The target was a DarT domain-containing protein from Gammaproteobacteria: MTSIKDQKFIYHLTDIDNLPSILSRGLQPRSNLTSFADVADHEIIGSREKANLQNYVPFHFFARSPFDGAVQQSNPAKIFILIAIHRSLAEANNWSIIPKHPLSLAKVELLNYIDGIAAIDWDAMDKRDYSDNHSRNVCMAECLSPTVVSAHSFFSIYVKDQKSAIRVTKMLQAKSIDCHVNINPKMFV

The starting design was a 63-residue minibinder: MTQEEYLKYFLMEYWGLSDEAAQAEIDRQLAKGLTYEEIFNKKFNFLKSKGGSSDLLALEQFR

The site on the target comprised strand residues including H86, F155, Y158, H180 and N182, helical stretches at S88–L89 and A151–S153, and loop residues K8, F154, D178 and C179. The binder faced it with its first and third helices and the loop after each. All structures and effects described here were computed, and none was confirmed by experiment.

Trial 1 made the swaps W15Y and G52A. W15, ending the binder's first helix, had rested against target F155 and H180, while the backbone of loop residue G52 hydrogen-bonded to target S88. The predicted effect was negative relative to the start. No reliable pose emerged, so neither swap could be singled out.

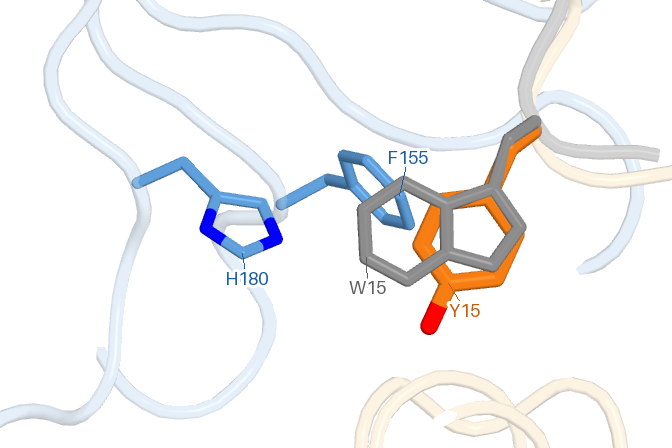
W15Y near target F155 and H180, with the old side chain gray, the new one orange and target residues blue. Throughout, dashed lines are the polar contacts of just the one model drawn; only those that persist from model to model count as bonds in the text.

Trial 2 changed the third helix with F46W and L47R. F46 had lain against target F155, D178 and H180, and L47 against target H86. The pair was predicted to weaken binding greatly, and the binder's placement became uncertain. Extra bulk and a charge may have suited this snug patch poorly.

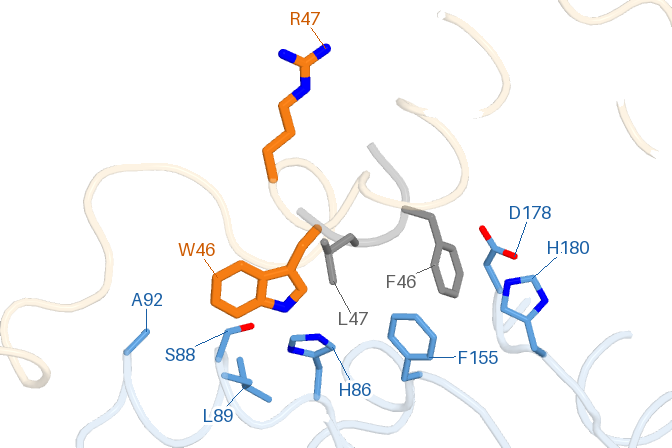
F46W and L47R near target H86, F155, D178 and H180.

Trial 3 combined W15L with K50A. Like W15, the third helix's K50 had touched target F155, and it also hydrogen-bonded to the backbone of target H152, F154 and D178. Affinity was expected to fall sharply. The pose was unresolved, but alanine lacks the amino group that lets lysine bond to backbone carbonyls, and leucine offers less surface than tryptophan.

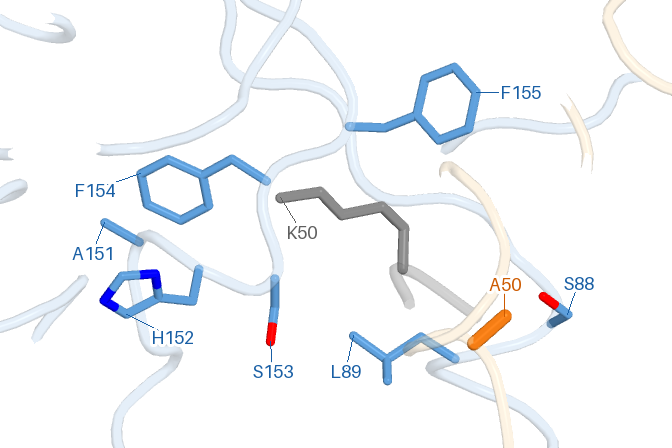
K50A near target H152, S153, F154 and F155.

In trial 4, F46A and L47M replaced the side chains lying on target F155, D178, H180 and H86. This was predicted to be very harmful. No dependable complex formed, perhaps because removing the phenyl ring left a gap.

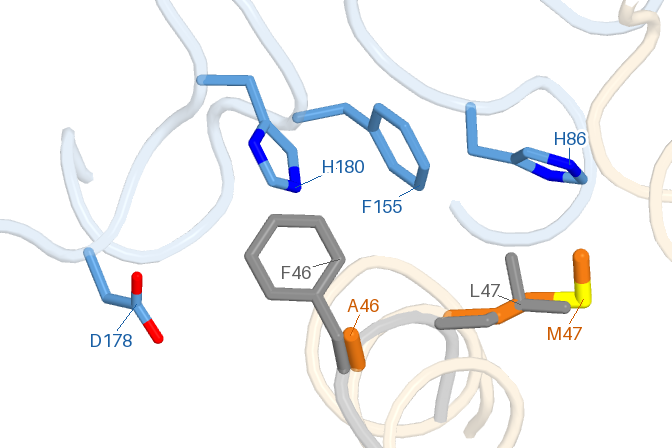
F46A and L47M near target H86, F155, D178 and H180.

Trial 5 introduced L17E in the first loop and K48E in the third helix, where neither old residue had a steady partner on the target. The predicted effect was strongly positive, and this became the current lead. E17 hydrogen-bonded to target H180, while E48 made no lasting contact. Binder Y14 now leaned on target K8 and H86, and G16's backbone bonded to target Y158, although binder E13 lost its backbone bond to target K8, and F46 and K50 lost some packing. A carboxylate can accept a hydrogen bond from histidine, which leucine's side chain cannot, so E17 may have anchored the loop.

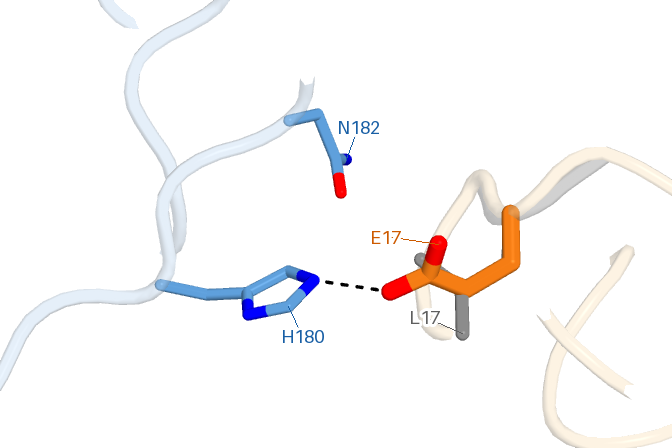
L17E near target H180 and N182.

Trial 6 applied Y14F and G52P to the current lead. Y14, in the first helix, had touched target K8 and H86, bonding to the latter through its backbone, while G52 only grazed target H86 and S88. The swaps were predicted to impair binding severely, and left the pose in doubt. Proline may have distorted the loop, though the missing tyrosine hydroxyl could also have mattered.

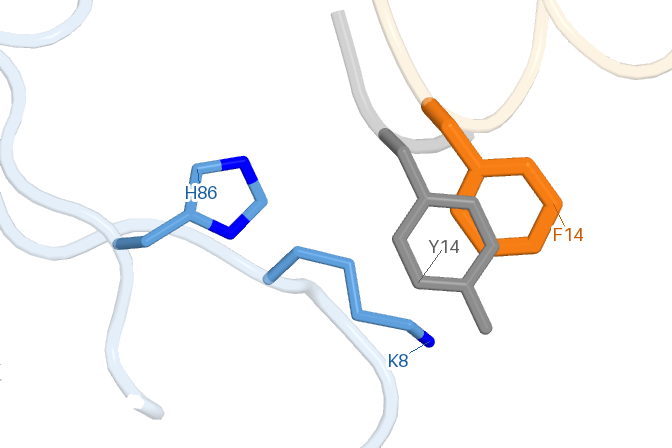
Y14F near target K8 and H86.

Trial 7 paired Y14T, at the same contact with target K8 and H86, with G51H. The backbone of loop residue G51 had hydrogen-bonded to target S88 and L89. A large loss of affinity was expected. With no trustworthy structure, both the lost ring and crowding in the loop were plausible causes.

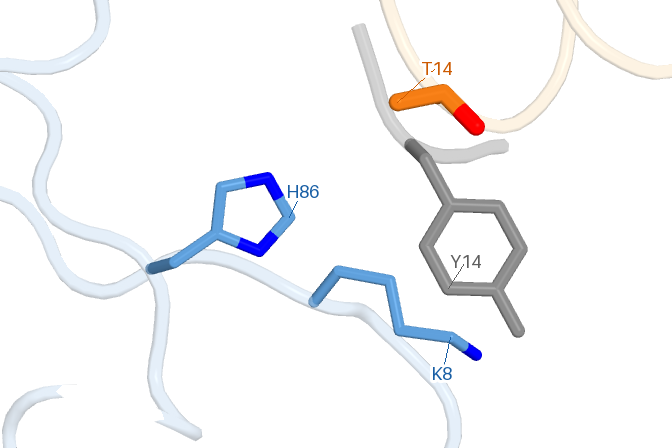
Y14T near target K8 and H86.

Trial 8 brought W15Q and E17T. Both old residues had engaged target H180, and W15 also covered target F155 and bonded through its backbone to target N182. The predicted effect was strongly negative, with no settled pose. Glutamine has no aromatic face, and threonine was perhaps too short to replace glutamate.

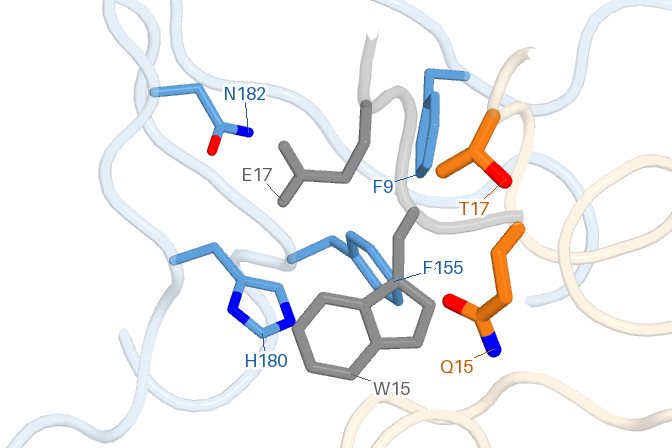
W15Q and E17T near target F155, H180 and N182.

In trial 9, W15N and F46H altered two rings that shared target F155, with F46 also touching target D178 and C179. Binding was predicted to weaken markedly. The binder could not be placed reliably, possibly because smaller, more polar side chains covered F155 poorly.

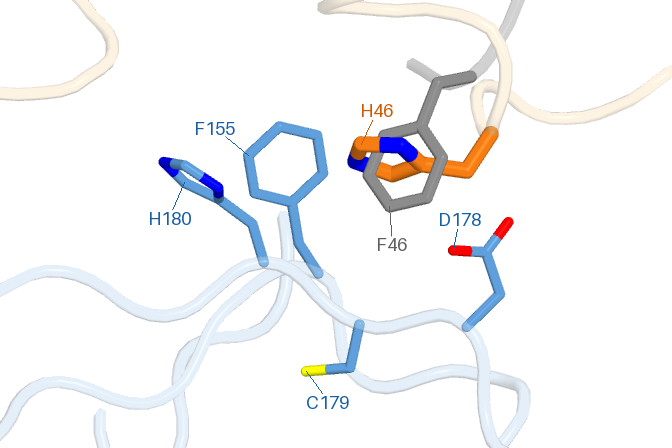
F46H near target F155, D178, C179 and H180.

Trial 10 tested K50F and G52Q. K50 had bonded to the target backbone at H152, F154 and D178, and G52 had brushed target H86 and S88. These swaps were predicted to be very harmful, and the docking was uncertain. A phenyl ring cannot donate lysine's hydrogen bonds, and glutamine may have crowded the loop.

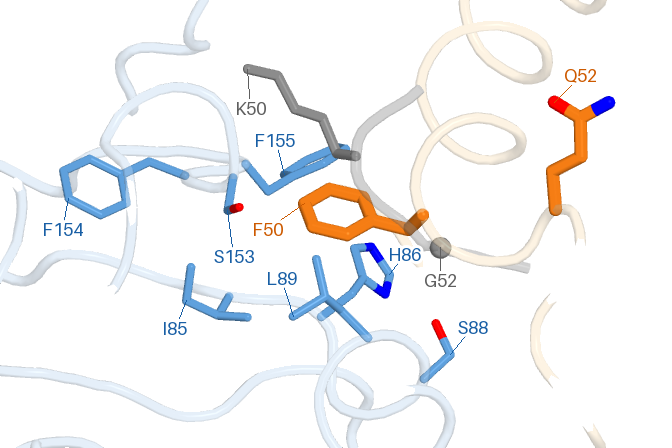
K50F and G52Q near target H86, S88, F154 and F155.

Trial 11 combined E17A, at the hydrogen bond to target H180, with R28K, at a second-helix position without steady target contact. The pair was expected to reduce affinity substantially. Neither new residue engaged the target, and the neighboring contacts gained and lost in trial 5 reverted even though E48 remained. This pointed to E17 as the likelier source of that gain, although it was never changed alone.

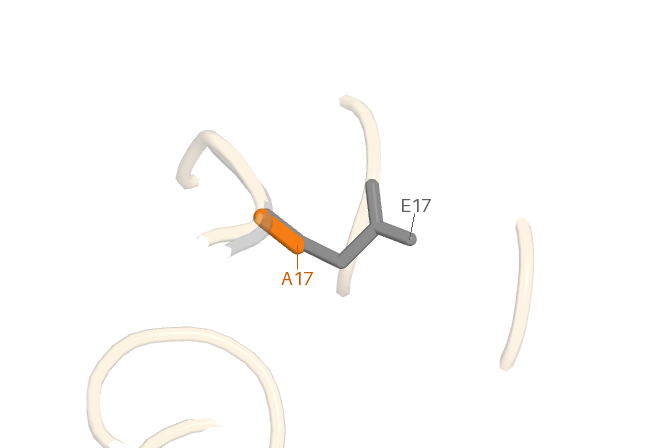
The E17A swap in the binder's first loop.

Trial 12 made S18T and L47M. Loop residue S18 had lacked a regular target partner, while L47 lay against target H86 and F155. The swaps were predicted to improve binding, and the variant became the current lead. T18 lightly touched target N184, M47 kept both of leucine's partners, and binder K50 stopped packing against target F154. Flexible methionine may have fitted the rings better, but the credit could not be divided. Its acceptance here suggested that F46A had been the main problem in trial 4.

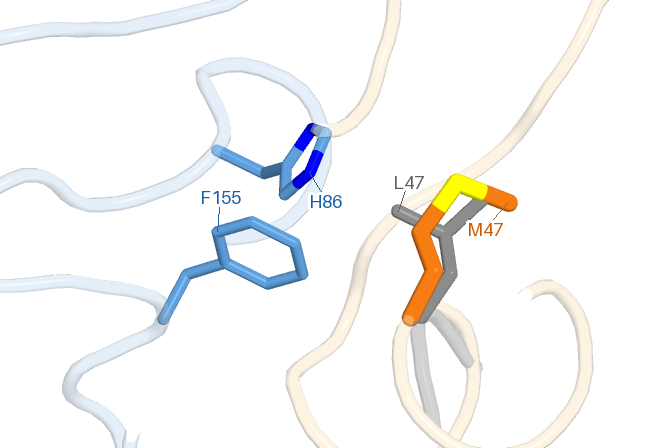
L47M near target H86 and F155.

Trial 13 introduced W15I and S53Q. W15 had met target F155, H180 and N182, and the backbone of loop residue S53 had bonded to target S88. The predicted effect was strongly negative, and no clear binding mode appeared. Isoleucine is hydrophobic but probably could not replace a broad ring, and glutamine may have disturbed the loop.

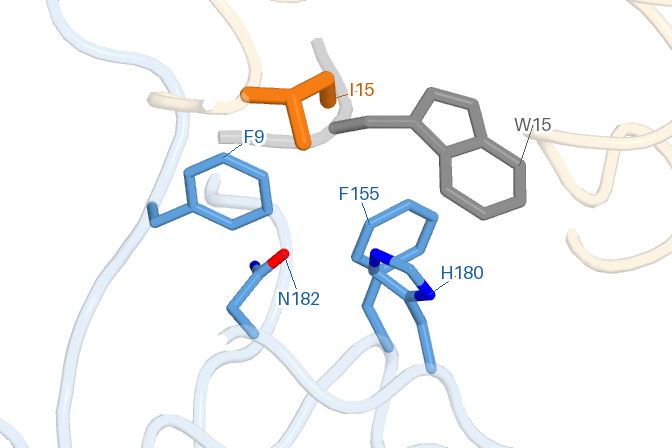
W15I near target F9, F155, H180 and N182.

Trial 14 repeated W15Y and G52A on the current lead, where W15 lay on target F155 and H180 and G52 skimmed target H86 and S88. They were predicted to impair binding greatly. As in trial 1, the pose was unreliable and the cause ambiguous.

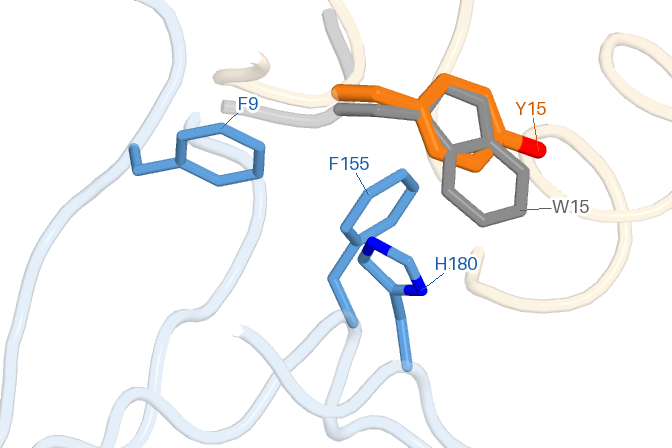
W15Y near target F9, F155 and H180.

Trial 15 took W15Y, again at target F155 and H180, with Q29E, whose second-helix position had no steady target contact. The pair was predicted to weaken binding. Y15 preserved tryptophan's contacts, including the backbone bond to target N182, and E29 gained none. Tyrosine's smaller ring may have covered the same partners less fully.

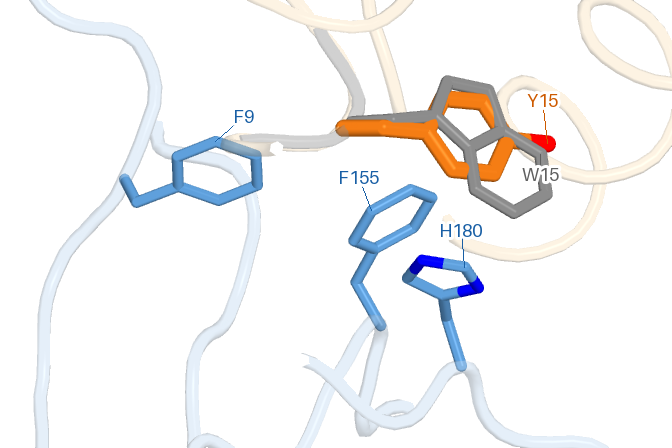
W15Y beside target F9, F155 and H180.

Trial 16 joined A24K in the second helix with G52A. A24 had held no target contact, and G52 only faint ones with target H86 and S88. Affinity was expected to drop steeply. K24 found no partner, while A52 pressed against target H86. Binder G51 lost its bonds to target S88 and L89, and F46 lost target C179, though K50 regained target F154. Even a methyl group seemed enough to displace this loop, which would fit the other swaps at G52.

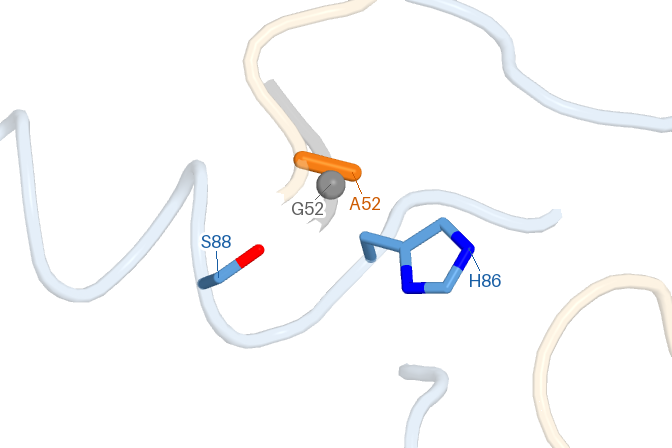
G52A near target H86 and S88.

Trial 17 combined W15Y, at target F155 and H180, with F62L in the fourth helix, where F62 had no stable target contact. The swaps were predicted to be very harmful, leaving the binder's position unclear. The known contacts did not explain why this fared worse than trial 15.

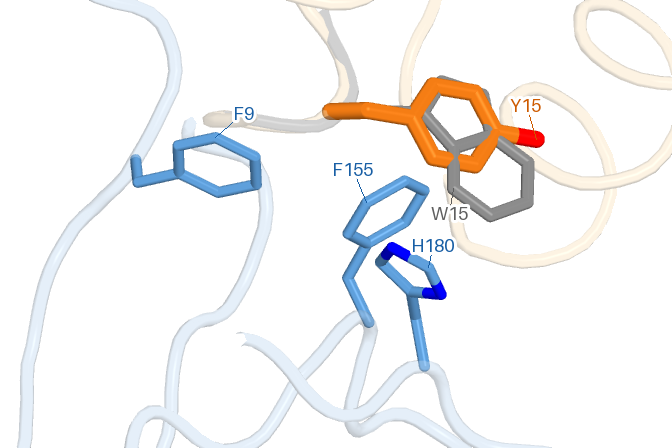
W15Y with target F9, F155 and H180.

Trial 18 paired W15Y, at that same patch, with S54K, at a loop position lacking steady target contact. The predicted effect was negative. Y15 again kept tryptophan's partners, K54 found none, and binder K50 regained target F154. Every variant carrying tyrosine here had fallen behind, suggesting that the larger ring mattered.

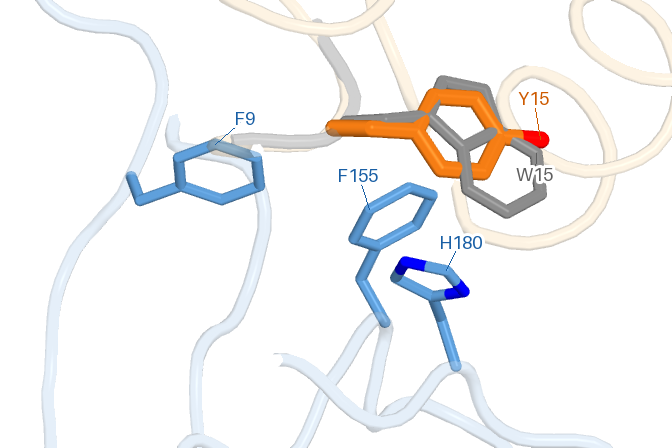
W15Y alongside target F9, F155 and H180.

The best design came from trial 12 and carried L17E, S18T, L47M and K48E. Its interface was modelled with confidence, and it was predicted to bind far more strongly than the start: MTQEEYLKYFLMEYWGETDEAAQAEIDRQLAKGLTYEEIFNKKFNFMESKGGSSDLLALEQFR

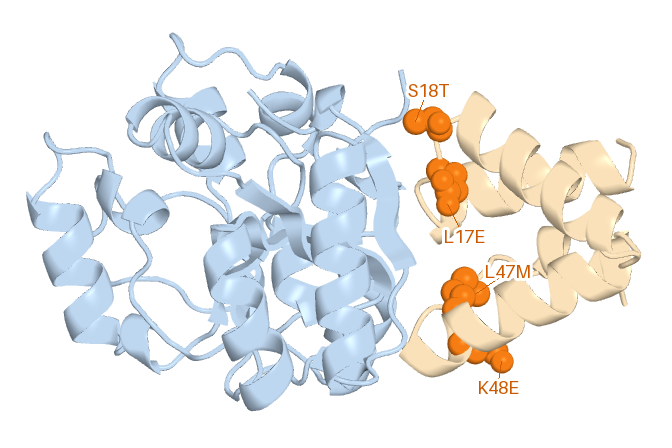
The whole final complex, with the target pale blue, the binder pale orange and side chains that differ from the start as orange spheres.

The predictions favored broad hydrophobic cover around target F155, supplied by binder W15, F46 and M47, with binder Y14 against target K8 and H86. They also favored well-placed polar groups: a glutamate at binder position 17 for target H180, and a lysine at 50 for the target backbone at H152 and D178. Binder G16, G51 and S53 contributed backbone hydrogen bonds, and glycines at 51 and 52 appeared to let the loop lie close to target S88 and L89. Since all swaps came in pairs, these preferences remained inferences. The predictions argued against shrinking the rings at binder positions 14, 15 and 46, making 46 bulkier or 47 charged, removing the hydrogen-bonding groups at 17 and 50, and adding side chains at 51 or 52.